# Shaping a nanobody against a RidA family protein

The starting design is a 118-residue nanobody (VHH) that sits with its CDR loops against the target, a RidA family protein from Cellvibrio sp. All structures and binding effects here are model predictions, not experimental findings.

Target sequence: MKFFASCLICIFLSACTSKNIERHQINSWEADIGYSQIVKHGNLFYFSGVTCGGATDADALPMCYQALDDLLKKMNLTRDKIIQETIYARNIENLKKQIPMRKQWYGEHFPAATWVQVDRLYDESHRFEIELIVSE

Starting design: QVKLEESGGGLVQAGGSLRLSCAASGSLSRYHTIGWFRQAPGKEREFVADILRSLDKTYYADSVKGRFTIYRDNYKNTVYLQMNSLKPEDTAVYYCNALLGLGSYDYWGQGTQVTVSS

Modelled complex:
Amino acid sequence: MKFFASCLICIFLSACTSKNIERHQINSWEADIGYSQIVKHGNLFYFSGVTCGGATDADALPMCYQALDDLLKKMNLTRDKIIQETIYARNIENLKKQIPMRKQWYGEHFPAATWVQVDRLYDESHRFEIELIVSE
Amino acid sequence: QVKLEESGGGLVQAGGSLRLSCAASGSLSRYHTIGWFRQAPGKEREFVADILRSLDKTYYADSVKGRFTIYRDNYKNTVYLQMNSLKPEDTAVYYCNALLGLGSYDYWGQGTQVTVSS
Repeated sequence: MKFFASCLICIFLSACTSKNIERHQINSWEADIGYSQIVKHGNLFYFSGVTCGGATDADALPMCYQALDDLLKKMNLTRDKIIQETIYARNIENLKKQIPMRKQWYGEHFPAATWVQVDRLYDESHRFEIELIVSE
Repeated sequence: QVKLEESGGGLVQAGGSLRLSCAASGSLSRYHTIGWFRQAPGKEREFVADILRSLDKTYYADSVKGRFTIYRDNYKNTVYLQMNSLKPEDTAVYYCNALLGLGSYDYWGQGTQVTVSS
């Protein structure tokens, strides 16, 4: 009498689906210049740099964070999920003066952070560019 | 500062034409993109058309392709939207929109009303 265990036909779902790369292009031109605003791979979201300008650095930096908030909301993410931030600044001394506003924006959950001065951003009127890595 | 002023809206019969204008502060060469969005009552704001400066290429929403033409006058720092074969579905407030750089904060005009009567 042959009882072969028929329980070996278990639940092996394809493992491939957990490794998908999702490219979120918000603007119609992004594909033409080889650009995606946000790329998701696994639990991580890679944000292309957000740039901002204004009359002063104090006027400009809040606009970058407003744009980042809009992107976070679009992806159903929150500020406490930001794990890495890189800021490219036209004037690093002026960025330092904005640290209190930046700290208030994050609240209690601070990312790994790099702040560096650069000679020029994509548009010469821009003062900052901020790129993020965000976790689910 | 970026300031965008729309004009040229109005009332037009279906099948008619309008040309919208967006006068931009400063040189058009400073904008990564400049173009148009629209918002009908009770709907979300939707893309209409824009110009990408780096490739000198225009983009259109599918709903307006072949009927609308976006173009610029760098001398007047003005972007135009020629709207032909207008339909009642084109009724909306039309907003000029500009990006100064990749991933930058959007700049918006105040809007101009376009109403297409059947």

Residues are numbered sequentially along each chain, not by an antibody convention. The binder surrounds target W29 with H32 and T33 from CDR1, L52 and Y59 from CDR2, and L102 from CDR3. Target D32 forms a salt bridge with binder K57 and a hydrogen bond with binder Y59, while binder Y105 and Y107 rest against target M63 in a helix.

Each mutant changes only the binder. It is built on, and compared with, the best design so far, called the baseline.

## 1. G101→Y + L102→M

Does G101→Y + L102→M retain, exceed or fall short of the baseline's predicted binding?

Result: It exceeds it and becomes the baseline. In CDR3, G101 only grazes target T51 and H126. Tyrosine lies against target T51, C52, G53, M63 and H126 and hydrogen bonds to the backbone of G53 and G54. Binder M102 keeps leucine's contacts with target W29, Y35 and Y122, adding packing and a backbone-to-backbone hydrogen bond at T51.

In CDR2, binder D50 and S54 gain hydrogen bonds to target S28 and Y122 respectively, while binder L55 and K57 lose packing. The tyrosine plausibly fills space that glycine leaves empty, but the mutations arrive together and neither can take sole credit.

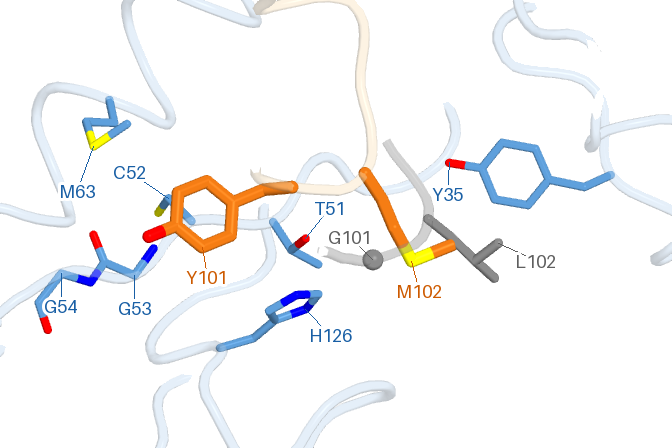
G101→Y and L102→M, with old side chains in gray and new ones in orange, sit among target Y35, T51, G53, M63 and H126 in blue. Each close-up shows one of several predicted models, with close polar atoms joined by dashes; the text goes by what most predictions agree on, which may be fewer bonds.

## 2. H32→F + M102→I

True or false: H32→F + M102→I weakens predicted binding?

Result: True, and the baseline stays. In CDR1, phenylalanine contacts target W29 and Y122 just as histidine does. Isoleucine keeps the backbone hydrogen bonds to target T51 but trades target W29 for H126, and binder Y105 loses its packing against target M63 and A67. A side chain that branches near the backbone may fit less well than flexible methionine, though this pair cannot establish that.

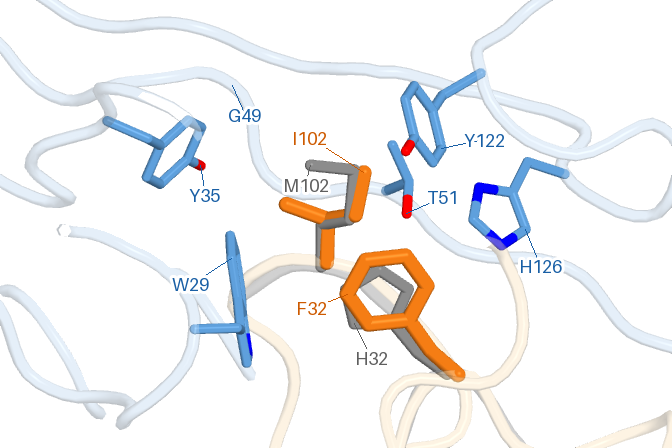
H32→F and M102→I are shown with target W29, Y35, T51, Y122 and H126.

## 3. L99→P

Does L99→P do anything to predicted binding?

Result: Yes, it weakens it greatly. L99, early in CDR3, only brushes target N27 and W29, yet the proline mutant cannot be placed reliably on the target. Such light contacts do not explain the loss. Proline restricts the backbone and removes its amide hydrogen, so it may distort the loop.

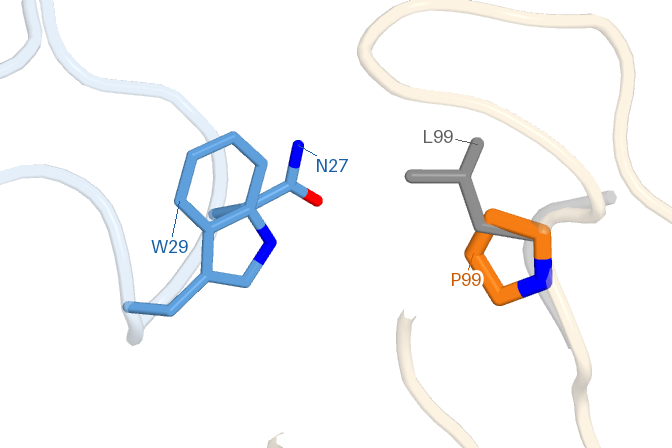
L99→P is shown beside target N27 and W29.

## 4. Y101→L

Is Y101→L predicted to match, beat or trail the baseline in binding?

Result: It trails far behind. The modelled complex becomes too uncertain to assign new contacts. Leucine is hydrophobic, but it has neither the flat ring that lies among target T51, C52, M63 and H126 nor a hydroxyl to reach the backbone of target G53 and G54. Hydrophobicity alone seems insufficient here.

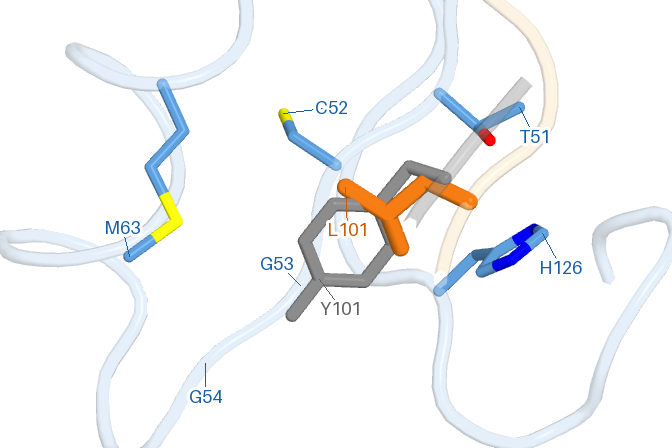
Y101→L is shown with target T51, C52, G53, G54, M63 and H126.

## 5. H32→F + Y105→W

True or false: H32→F + Y105→W makes the nanobody a weaker predicted binder?

Result: False, it is predicted to bind more strongly, and both mutations join the baseline. Binder F32 keeps target W29 and Y122 and now also reaches H126. In CDR3, W105 rests against target M63 and Q66 as tyrosine does, though without the A67 contact in this model.

A less polar ring at 32 or a broader ring at 105 could bury more surface, but their effects are not separated. Since H32→F also appears in mutant 2, suspicion for that loss shifts toward M102→I.

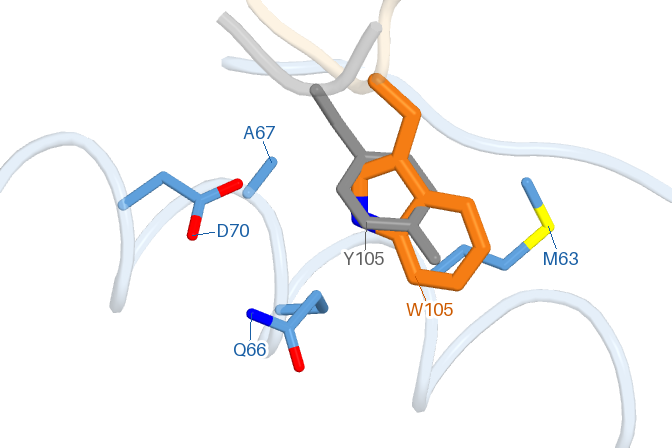
Y105→W is shown beside target M63, Q66, A67 and D70.

## 6. D50→Q + Y101→T

Does D50→Q + Y101→T change predicted binding at all?

Result: Yes, it weakens it sharply. No dependable binding arrangement emerges. Glutamine lengthens and neutralizes the CDR2 side chain that hydrogen bonds to target S28, and threonine is probably too short to span tyrosine's site around target G53 and M63. Mutant 4 suggests that losing Y101 could suffice, so the effect of D50→Q remains unknown.

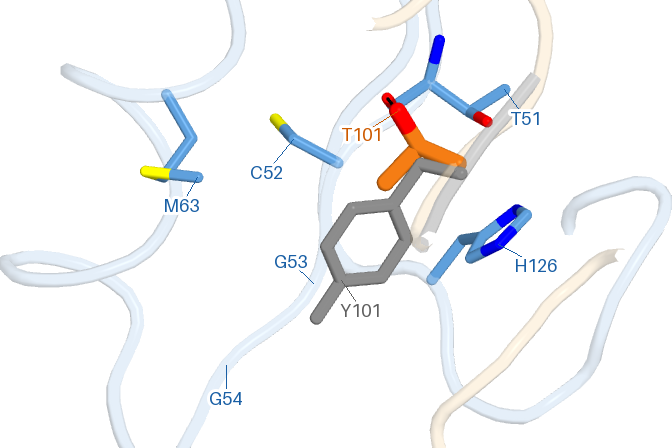
Y101→T is shown with target T51, C52, G53, G54, M63 and H126.

## 7. L99→K

Does L99→K keep, surpass or fall below the baseline's predicted binding?

Result: It surpasses it and is carried into the baseline. Lysine, like leucine, makes only glancing contact with target N27, so the contacts do not explain the gain. A charged, flexible side chain may suit a position at the edge of the interface, without the backbone restriction of proline.

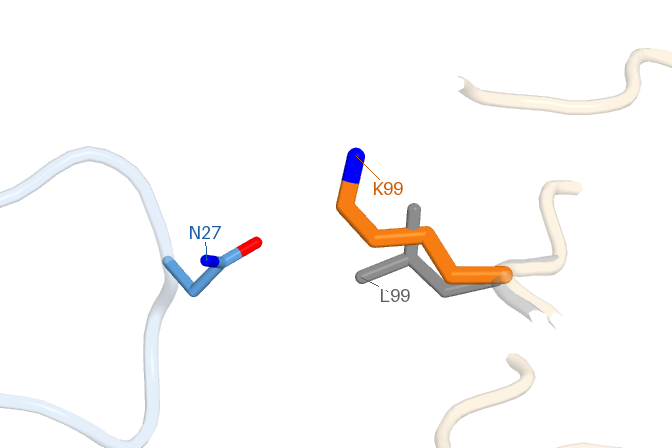
L99→K is shown next to target N27.

## 8. Y59→N

True or false: Y59→N lowers predicted affinity for the target?

Result: True, by a wide margin. In CDR2, Y59 lies against target S28, W29 and D32 and hydrogen bonds to that aspartate. With asparagine, the nanobody's placement becomes uncertain. Asparagine can form hydrogen bonds too, but it probably lacks the reach and ring surface to cover this patch.

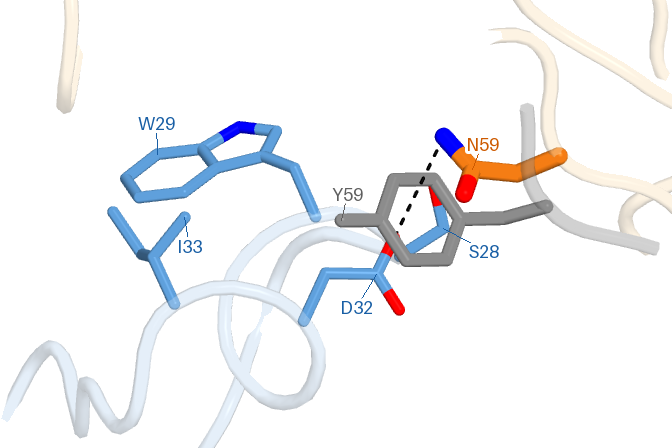
Y59→N is shown with target S28, W29, D32 and I33.

## 9. Y59→T + K99→R

Does Y59→T + K99→R have any effect on predicted binding?

Result: Yes, it weakens it substantially. Threonine gives up tyrosine's packing and hydrogen bond and merely skims target D32. Arginine gains a hydrogen bond to target N27, while binder F32 loses target H126. In light of mutant 8, the shortened side chain at 59 is the likelier cause, and arginine's own effect is unresolved.

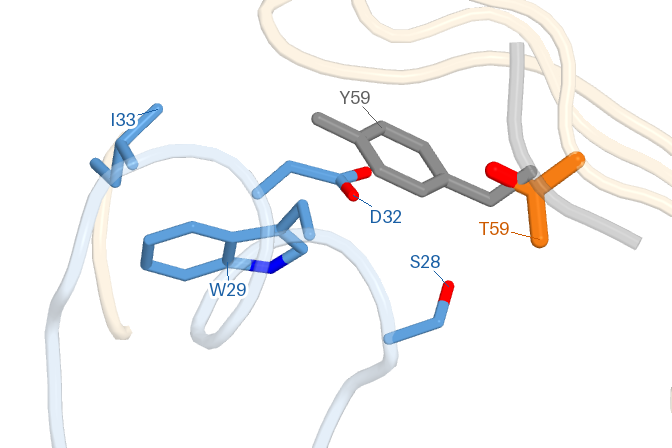
Y59→T is shown with target S28, W29, D32 and I33.

## 10. F32→W + L100→N

Does F32→W + L100→N retain, exceed or fall short of the baseline's computed binding?

Result: It falls far short. Tryptophan keeps target Y122 and H126 but loses W29. In CDR3, L100 lightly touches target M63 and H126, whereas asparagine finds no lasting partner. Hydrogen bonds from binder S54 to target Y122 and from binder Y101 to target G53 also disappear. The larger ring may displace neighboring loops, though either mutation could be responsible.

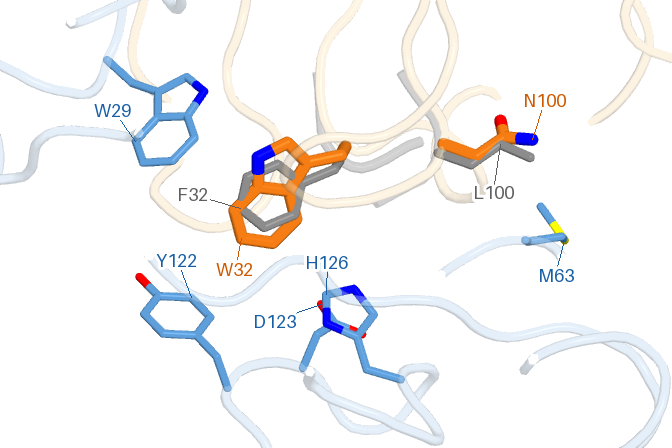
F32→W and L100→N are shown with target W29, M63, Y122, D123 and H126.

## 11. L52→Y

True or false: L52→Y is expected to weaken binding?

Result: True, predicted binding is weaker. In CDR2, tyrosine preserves leucine's contact with target W29 and adds a hydrogen bond to target Y122, so the contacts do not account for the decline. Fitting a larger ring, or stripping water from its hydroxyl, may cost more than the new bond returns.

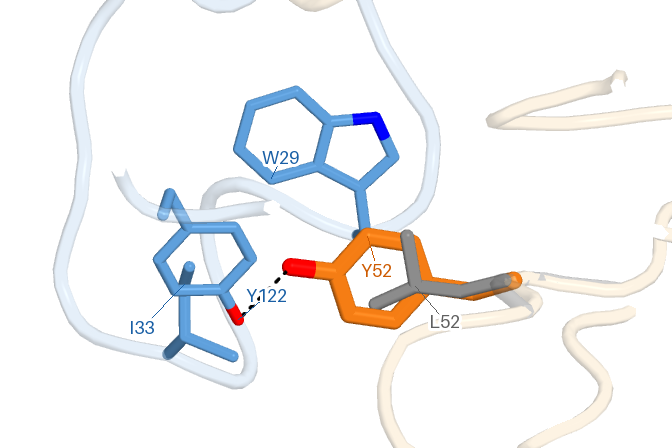
L52→Y is shown beside target W29, I33 and Y122.

## 12. F32→Y + L55→F

Does F32→Y + L55→F do anything to predicted binding?

Result: Yes, it weakens it severely. In the baseline, F32 nestles among target W29, Y122 and H126, while L55 in CDR2 just brushes target I33 and Y122. The mutant yields no trustworthy complex. A hydroxyl at 32 might be buried without a partner, or a ring at 55 might crowd the surface, and the pair cannot distinguish these possibilities.

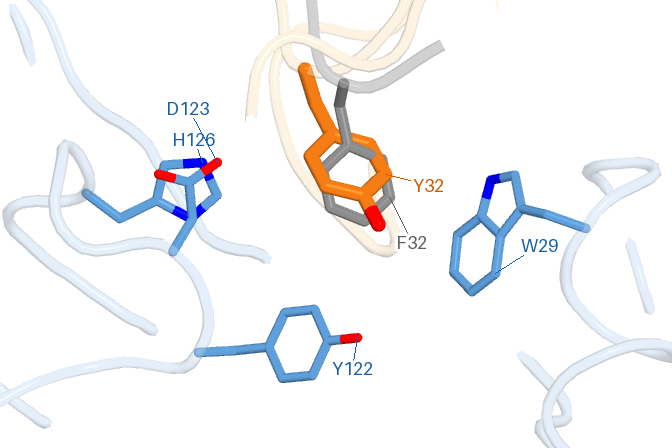
F32→Y is shown with target W29, Y122, D123 and H126.

## 13. R53→H + Y101→L

Is R53→H + Y101→L predicted to bind as well as, better than or worse than the baseline?

Result: Far worse. In CDR2, histidine loses arginine's salt bridge to target D123 and makes no stable contact in its place. Binder L101 still meets target T51, C52 and M63, but loses packing against G53 and H126 and the hydrogen bonds to G53 and G54. Y101→L is already very costly alone, so the salt bridge's value cannot be judged here.

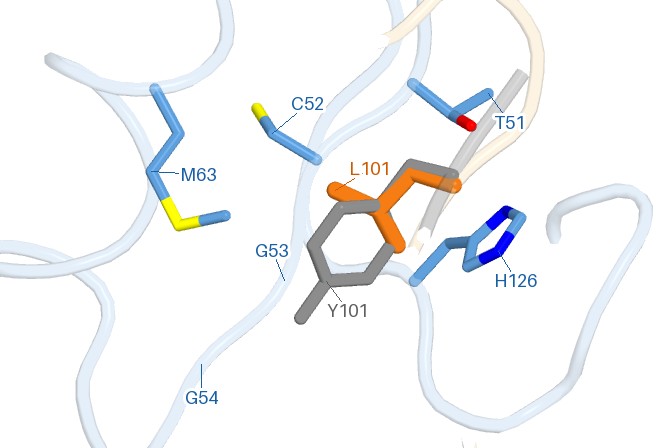
Y101→L is shown among target T51, C52, G53, G54, M63 and H126.

## 14. D50→F

True or false: D50→F weakens predicted binding?

Result: True, and the drop is large. Binder D50 hydrogen bonds to target S28, whereas the phenylalanine mutant has no well-defined position on the target. Its side chain cannot make that bond and may be too bulky for the base of CDR2.

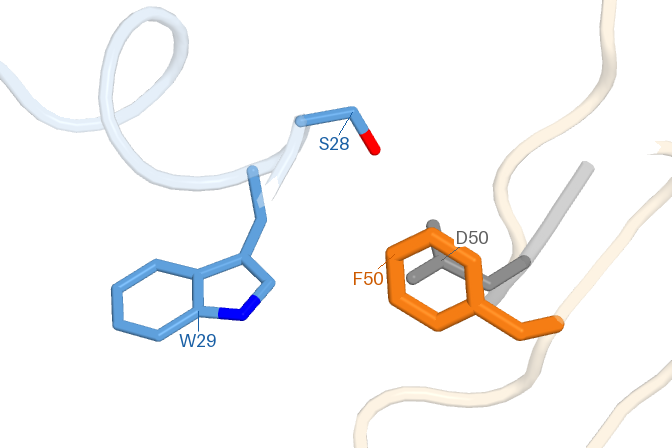
D50→F is shown beside target S28 and W29.

## 15. Y101→G + M102→L

Does Y101→G + M102→L, which restores the starting residues at these positions, affect predicted binding?

Result: Yes, it weakens it greatly, and the baseline stands. Glycine again only grazes target T51 and H126. Leucine keeps target W29 and T51, including the backbone hydrogen bonds, but loses Y35 and Y122. Binder F32 also loses target H126.

Binder L100 gains a backbone hydrogen bond to target H126 and binder W105 reaches target D70, but these evidently do not compensate. The reversal supports the value of Y101 and M102 as a pair.

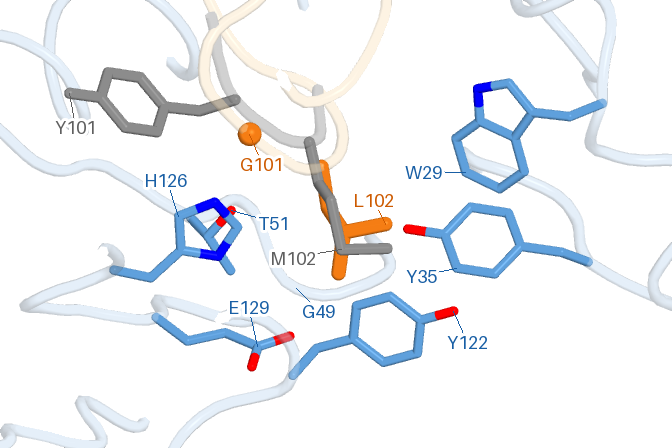
Y101→G and M102→L are shown with target W29, Y35, T51, Y122 and H126.

## The final design

The best design is mutant 7, which carries H32→F + L99→K + G101→Y + L102→M + Y105→W. It is predicted to bind far better than the starting design, and its interface is modelled with confidence.

Final sequence: QVKLEESGGGLVQAGGSLRLSCAASGSLSRYFTIGWFRQAPGKEREFVADILRSLDKTYYADSVKGRFTIYRDNYKNTVYLQMNSLKPEDTAVYYCNAKLYMGSWDYWGQGTQVTVSS

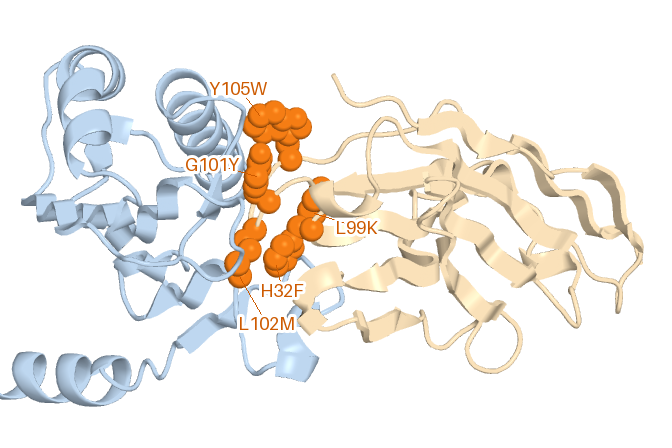
The whole final complex shows the target in pale blue and the binder in pale orange, with side chains that differ from the start as orange spheres.

## What this target wants from a binder

The predictions most clearly favor tyrosines at binder positions 59 and 101, each combining ring packing with hydrogen bonding. Y59 covers target S28, W29 and D32, while Y101 lies along target residues T51 to G54, beside M63 and H126. Every mutant that shrinks either tyrosine fares far worse.

In CDR2, the predictions favor a small polar residue, D50, facing target S28, and a modest hydrophobe, L52, against target W29. Binder R53 and K57 supply salt bridges to target D123 and D32 respectively, although neither is tested alone. At the interface edge, lysine is preferred to leucine at binder position 99.

With support only from paired mutations, the predictions also favor nonpolar F32 among target W29, Y122 and H126, flexible M102 against target W29, Y35, T51 and Y122, and broad W105 on the target helix at M63, Q66 and, in the final model, A67.

They disfavor proline at binder position 99, phenylalanine at 50 and tyrosine at 52. Less certainly, they argue against isoleucine at 102 and side chains larger than phenylalanine at 32.